Point mutations in a minibinder against a Bacillus cereus group protein

The site considered here, on a group-specific protein from the Bacillus cereus group, poses a problem of mixed chemistry. Aliphatic and aromatic side chains on two helical segments and the loop between them lie among aspartates, serines, an arginine and a histidine. A binder covering this surface has to reckon with both nonpolar groups and polar ones that are costly to remove from water.

Target sequence, which may be one domain of the protein: MLTQDQNITELKKQMNNIIQTLEKENQVKGKRMIDDIIKRYKSAVTILETKEHTSLSRVDFKIFGGVRAYLDCSSDYDNPVLGEMHKVEQSLQSILNESK

Starting minibinder, 82 residues: SSRIDRNSDEAVAILRSAELTPDEKLARLRRLAEEIAPGRPEAVRRLRVRFQIFVETPSVYPVSVEQQRENMREYLEKLLAQ

This is the structural model for those sequences.
């Protein structure tokens, strides 16, 4: 069982990996929606780096729904990054539920 | 329109239906996957996984039906070219 600090550290790592993957991909595709998803993930990392973990709230985060946003703007339905995004959304929700 | 175009339009129509329940959408999309990739069981399995994700994750950010049809068509072309 990981502590909340360890969970948040791992979550930030996962978010940064997603950011890197999407940035590399979007240099080829050039889609605004993917840029918007990247911005939302970068904002989430910044919040996790700067806010007290007991003060985290769902309204602080804009990454929820990113999997569907990717699917709506792309034909790459088999992209492995979708699985990673799904895991991150679930992990963040779990952390937020425990911080209530 | 081509067979891929017709199948793409049908998949999007099912996904966007206001009249079908999620279970009805899945049932129809699972059958459509067999029509899209007849005799290719791995392609059918991949299609069914993706269709299930679409049904289970309702759109939060709107996309036009035209853009969704084009995305679906491109996916089906790539899938079937394998």
């Amino acid at each position: 069982m990981l502590t909340q600090d360890q969970n948040i550290t791992e979550l930030k790592k996962q978010m940064n990996n997603i950011i890197q993957t999407l940035e590399k991909e979007n240099q080829v595709k050039g889609k605004r929606m993917i840029d918007d998803i990247i911005k939302r993930y970068k904002s989430a990392v910044t919040i996790l780096e700067t806010k007290e973990h007991t003060s985290l709230s769902r309204v602080d985060f804009k990454i929820f729904g990113g999997v569907r946003a990717y699917l709506d703007c792309s034909s790459d339905y088999d992209n492995p990054v979708l699985g990673e995004m799904h895991k991150v959304e679930q992990s963040l929700q779990s952390i937020l539920n425990e911080s209530k | 329109s081509s067979r891929i175009d017709r199948n793409s339009d049908e998949a999007v129509a099912i996904l966007r239906s206001a009249e079908l329940t999620p279970d009805e959408k899945l049932a129809r999309l699972r059958r459509l996957a067999e029509e899209i990739a007849p005799g290719r069981p791995e392609a059918v399995r991949r299609l069914r996984v993706r269709f299930q994700i679409f049904v289970e994750t309702p759109s939060v950010y709107p996309v036009s039906v035209e853009q969704q049809r084009e995305n679906m068509r491109e996916y089906l072309e790539k899938l079937l070219a394998q």

All structures and outcomes below are computed predictions, and none has been checked by experiment. Each mutation is made in the binder, and each mutant is compared with its parent, the best design up to that point.

The mutant E74→D ranks about level with the starting design, which remains the parent. The mutation shortens an acidic side chain in helix 4 while keeping its charge. Neither design can be placed reliably on the target, so there are no contacts to compare.

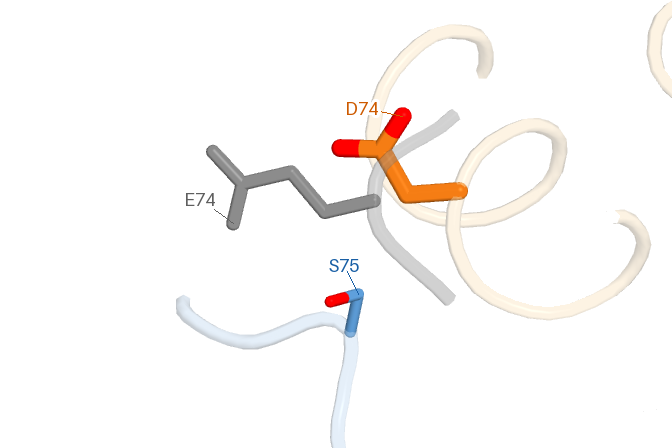
E74→D near target S75, with the old side chain in gray, the new one in orange and the target in blue. Dashes in these pictures mark polar contacts in a single prediction; some don't hold up in repeat predictions, and the text doesn't count them.

R31→A, in helix 2, is predicted to be tolerated, with no gain, and is not carried forward. The binding mode is uncertain with or without this long, positively charged side chain.

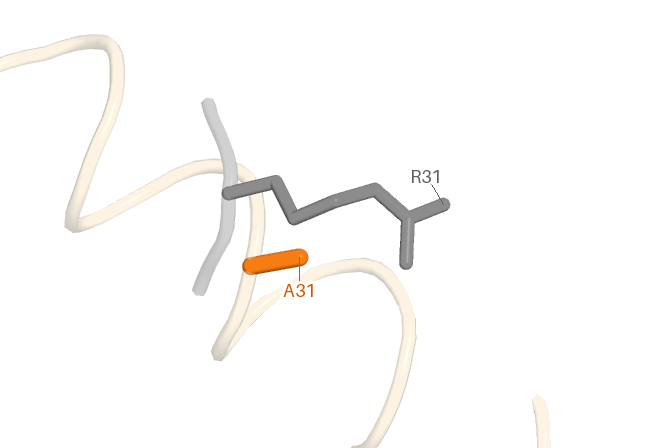
R31→A, with no target residue close enough to be drawn.

With F54→S, predicted affinity falls. A large aromatic ring in helix 3 gives way to a small hydroxyl side chain. Loss of nonpolar surface is a plausible cause, but neither complex is defined well enough to show it.

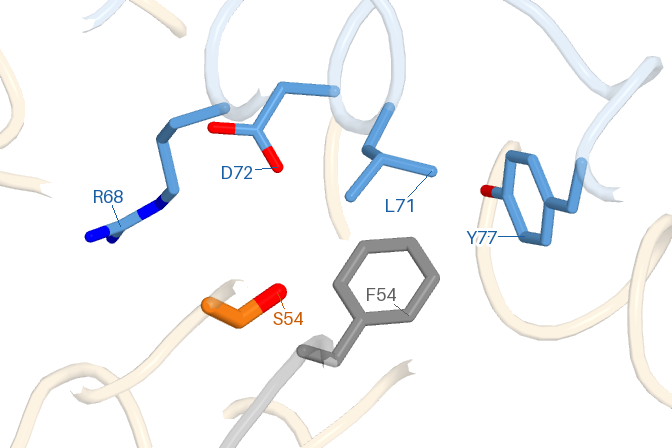
F54→S with target R68, L71, D72 and Y77.

E74→N leaves the ranking essentially unchanged. Replacing the helix 4 carboxylate with a shorter, neutral amide does not settle how the binder sits on the target, and the starting design is retained.

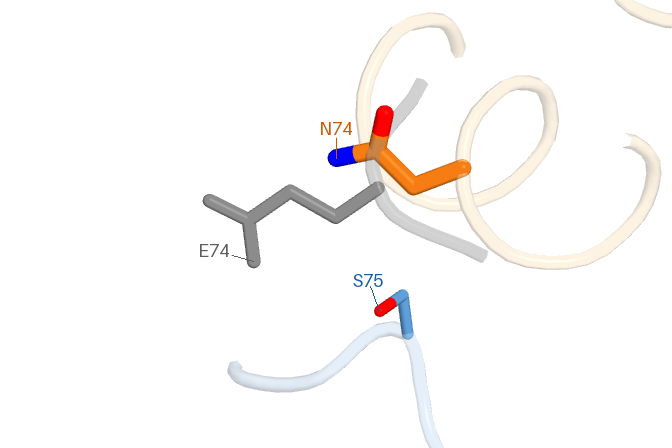
E74→N beside target S75.

The F54→H mutant ranks lower than the parent. Histidine keeps a flat ring at this helix 3 position, but a smaller and more polar one, which may be a poor substitute for phenyl. The docking is again too uncertain to confirm this.

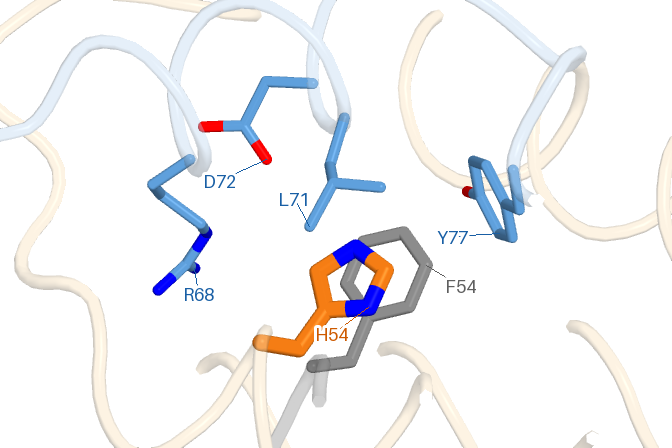
F54→H with target R68, L71, D72 and Y77.

V49→R is predicted to be advantageous, and the mutant becomes the parent. The binder now adopts a defined position on the target, yet the new arginine in helix 3 makes no persistent contact with it. Direct contacts therefore do not explain the gain. Arginine favors helices more than β-branched valine does and is better suited to solvent, so the effect may act through the binder's own structure.

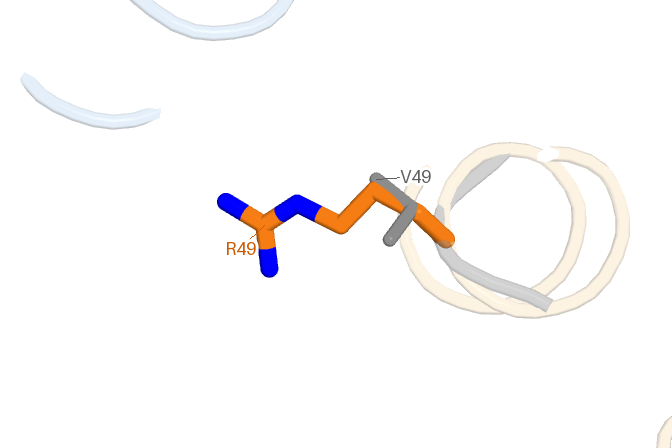
V49→R, with the old binder laid onto the new pose and no target residue close enough to be drawn.

R50→A ranks far better and is carried forward together with R49. In the parent, this helix 3 arginine lies against target Y77, hydrogen bonds to its backbone and forms a salt bridge with target D78. Alanine keeps only the packing against Y77, while binder S59 gains contact with target R68. A likely reading is that the bulky arginine hinders close approach, and that a methyl group lets the helix seat more snugly. A modelled salt bridge is thus no guarantee that a residue suits its position.

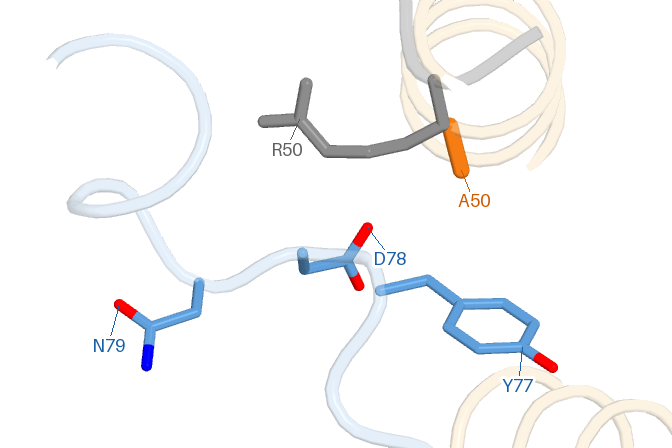
R50→A with target Y77, D78 and N79.

On this parent, F54→M ranks worse. The phenyl ring rests against target R68, L71 and Y77. Methionine retains L71 and Y77 and makes a backbone hydrogen bond to R68, but no longer packs against that arginine. A flexible thioether probably covers this patch less well than a broad, rigid ring, although both are nonpolar.

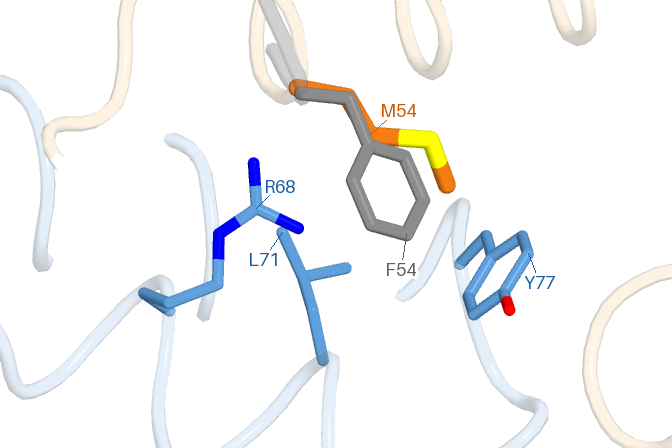
F54→M with target R68, L71 and Y77.

Predicted affinity falls sharply with S59→W. Both serine and tryptophan contact target R68 from this binder loop, but the mutant loses the backbone hydrogen bond between binder T57 and R68. The large indole appears to disturb the fit of the loop around the arginine without reaching any new partner.

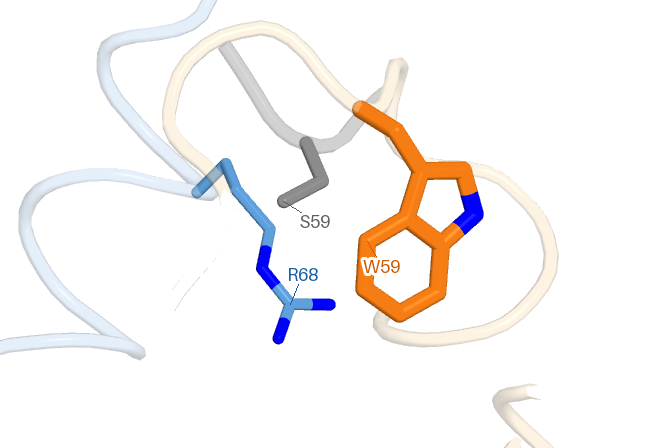
S59→W beside target R68.

K78→R is predicted to be tolerated but brings no advantage, so lysine stays. From helix 4, the lysine touches and hydrogen bonds to target S75 and forms a salt bridge with target D76. Arginine hydrogen bonds to S75 and its backbone but gives up the packing and the salt bridge. The two arrangements seem to be of similar worth.

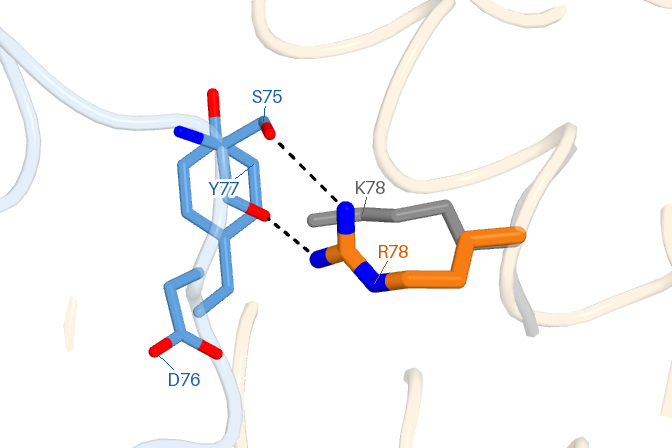
K78→R with target S75, D76 and Y77.

The P62→E mutant ranks about the same as the parent and is set aside. The loop proline has no lasting contact with the target, whereas glutamate makes a backbone hydrogen bond to target D72. Binder T57 gains a hydrogen bond to target R68, and binder Y61 comes to lie against it. However, binder F54 and S59 lose their packing with R68, as does binder K78 with target S75. The gains and losses apparently cancel.

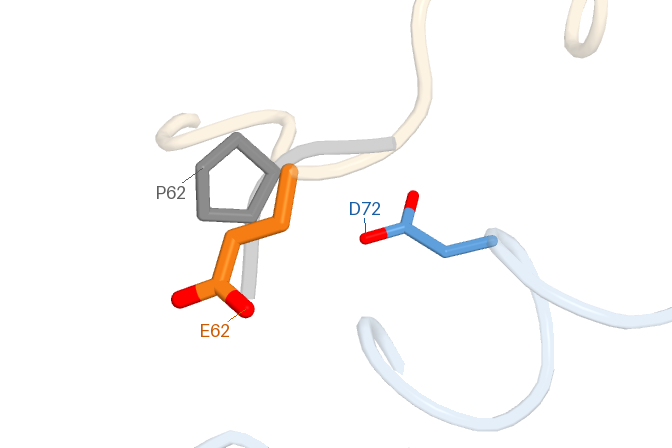
P62→E beside target D72.

Predicted affinity holds steady with E74→L, and the parent is unchanged. The glutamate hydrogen bonds to target S75, which leucine only grazes, and binder K78 also loses a hydrogen bond and packing to that serine. These contacts probably contribute little, as is common for polar groups that water can satisfy equally well.

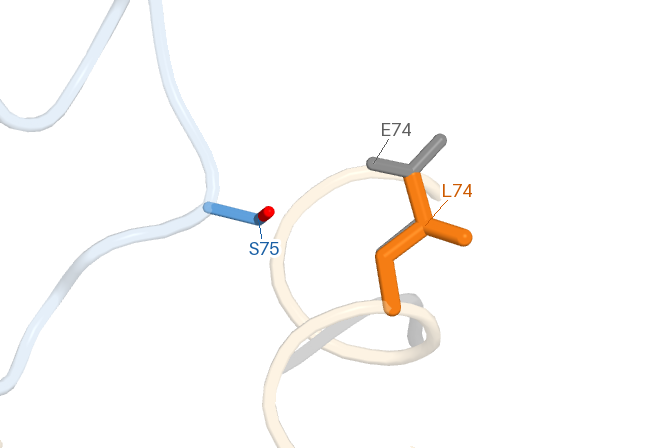
E74→L beside target S75.

F54→E is predicted to be severely damaging. The ring that meets target R68, L71 and Y77 is replaced by a carboxylate, and the binder no longer has a well-defined placement. Glutamate could in principle pair with R68, but the cost of burying a charge against leucine and tyrosine, near acidic target D72, presumably outweighs any such benefit.

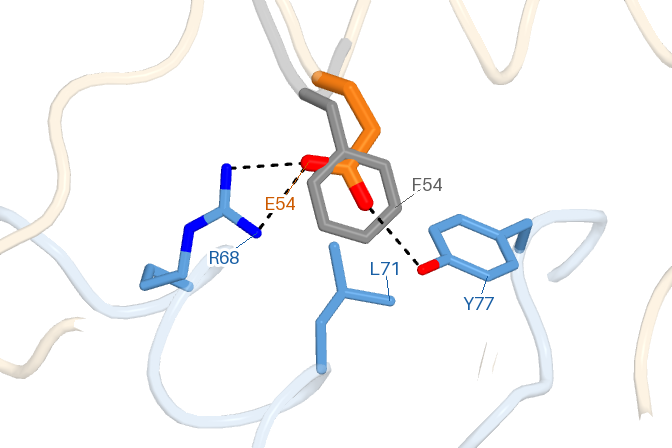
F54→E with target R68, L71 and Y77.

Y75→P ranks far lower than the parent. This helix 4 tyrosine lies across target S75, Y77 and D78 and hydrogen bonds to D78; with proline, no reliable complex is predicted. Proline removes the ring and hydroxyl and also lacks the backbone NH that a helix needs, so lost contacts and a distorted helix may both contribute.

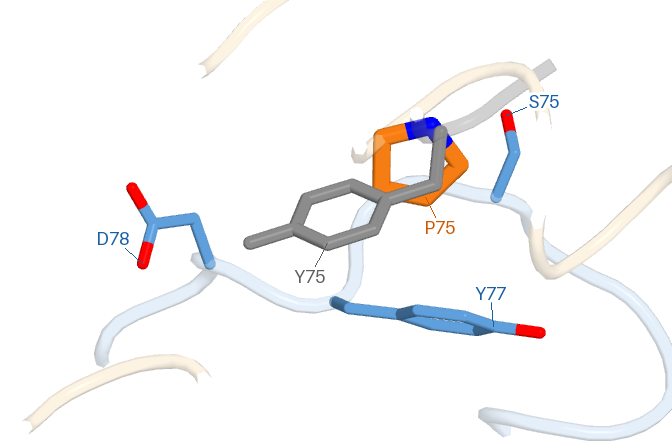
Y75→P with target S75, Y77 and D78.

With I53→L, predicted affinity rises sharply, and the mutant becomes the parent, retaining R49 and A50. Isoleucine in helix 3 makes only glancing contact with target V67, L71 and L82, whereas leucine settles against target L82 and H86. Because the two residues are isomers, the gain points to shape. Moving the branch one carbon farther from the backbone seems to put bulk where the target can receive it, and leucine's greater helix preference may also help.

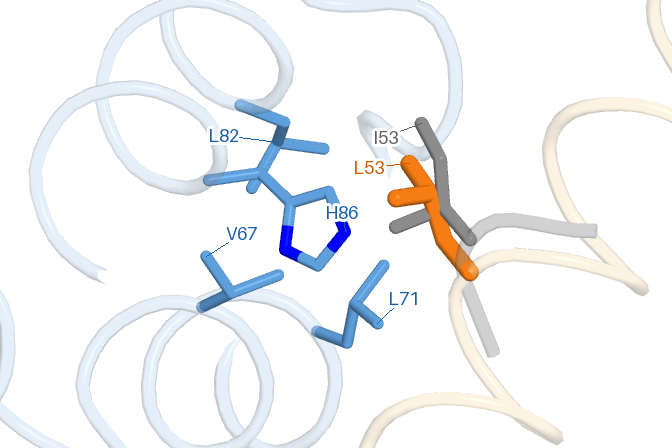
I53→L with target V67, L71, L82 and H86.

F54→Y ranks worse than this new parent. Tyrosine preserves the packing against target R68, L71 and Y77, and adds hydrogen bonds to the L71 backbone and to target D72. The contacts alone do not account for the decline. The new bonds may fail to repay the cost of stripping water from the hydroxyl and its partners.

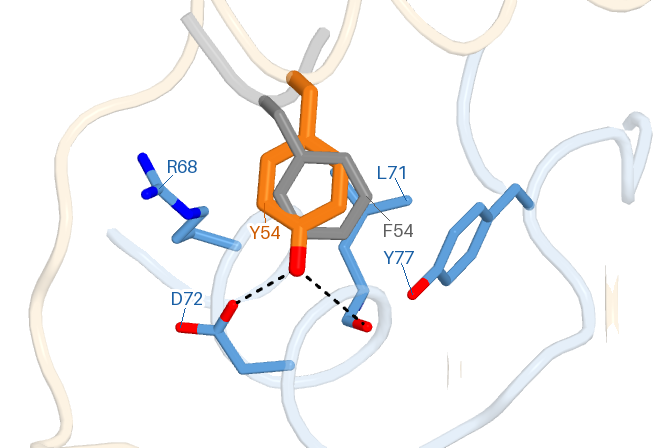
F54→Y with target R68, L71, D72 and Y77.

E56→T is predicted to be damaging. The glutamate at the end of helix 3 hydrogen bonds to target H86, while the shorter threonine has no consistent partner. Elsewhere, binder V60 gains contact with target G65, and binder Y61 touches target M33 and hydrogen bonds to target R40. These loop contacts seem not to compensate for losing the bond to the histidine, or for placing a β-branched residue in the helix.

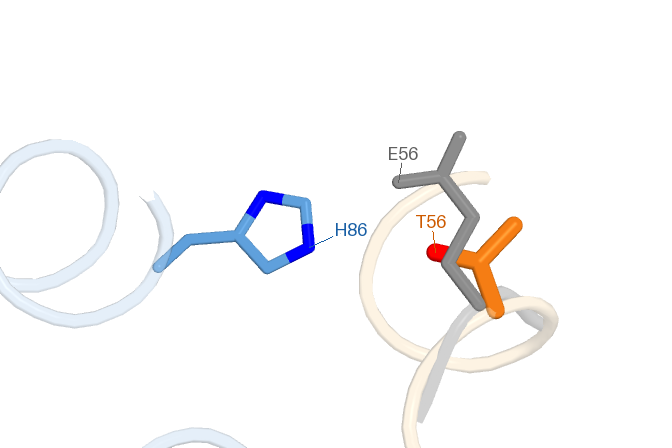
E56→T beside target H86.

F54→M, now made in the parent carrying L53, ranks far worse. As before, methionine keeps target L71 and Y77 but trades packing against target R68 for a backbone hydrogen bond. Binder V60 again gains target G65, and binder Y61 gains target M33 and R40, without rescuing the mutant. The penalty is larger than on the earlier parent, which suggests that the value of the ring depends on the surrounding fit.

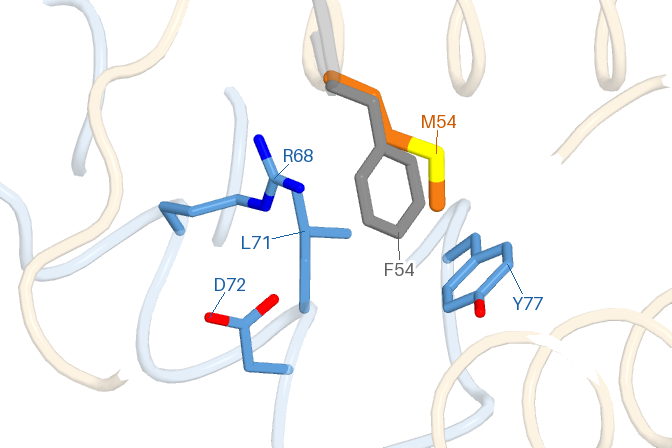
F54→M with target R68, L71, D72 and Y77.

The highest-ranked design of the series combines V49→R, R50→A and I53→L, all in helix 3. It ranks far better than the starting design, and its interface is predicted with confidence.

Its sequence is: SSRIDRNSDEAVAILRSAELTPDEKLARLRRLAEEIAPGRPEAVRRLRRAFQLFVETPSVYPVSVEQQRENMREYLEKLLAQ

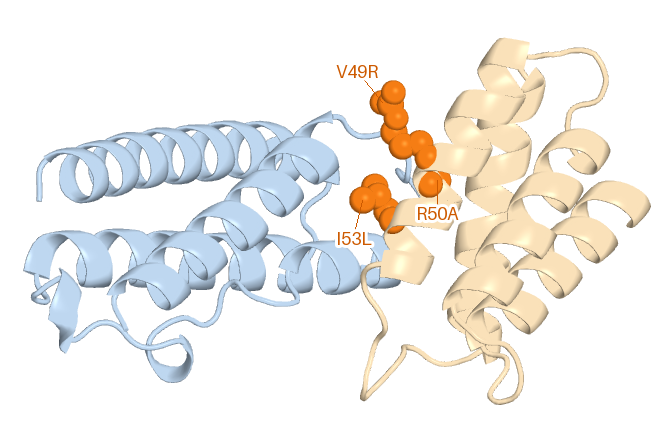
The whole final complex, with the target in pale blue, the binder in pale orange and the side chains that differ from the start as orange spheres.

The predictions favor a binder whose helix 3 presents a closely fitted nonpolar face: a small residue at position 50 against target Y77, leucine at 53 against target L82 and H86, and phenylalanine at 54 across target R68, L71 and Y77. Position 54 is demanding, since every replacement tried ranks lower, whether small, charged, flexible or a more polar ring. Polar residues flank this face, with binder E56 reaching target H86 and binder R46, which was not varied, forming a salt bridge with target D78. Arginine is preferred to valine at 49 despite having no stable partner on the target.

In helix 4, the predictions favor keeping Y75 against target S75, Y77 and D78, although only proline was compared with it. Binder N71 and M72, and V63 in the preceding loop, also touch the target, but their importance is untested. Positions 74 and 78, like loop position 62, accept the alternatives tried. The changes to avoid are a long arginine at 50, β-branched residues at 53 and 56, anything tried in place of the phenyl ring at 54, a bulky ring at 59 beside target R68, and proline at 75. At this site, predicted affinity appears to depend more on how well side chains fit than on added hydrogen bonds or salt bridges.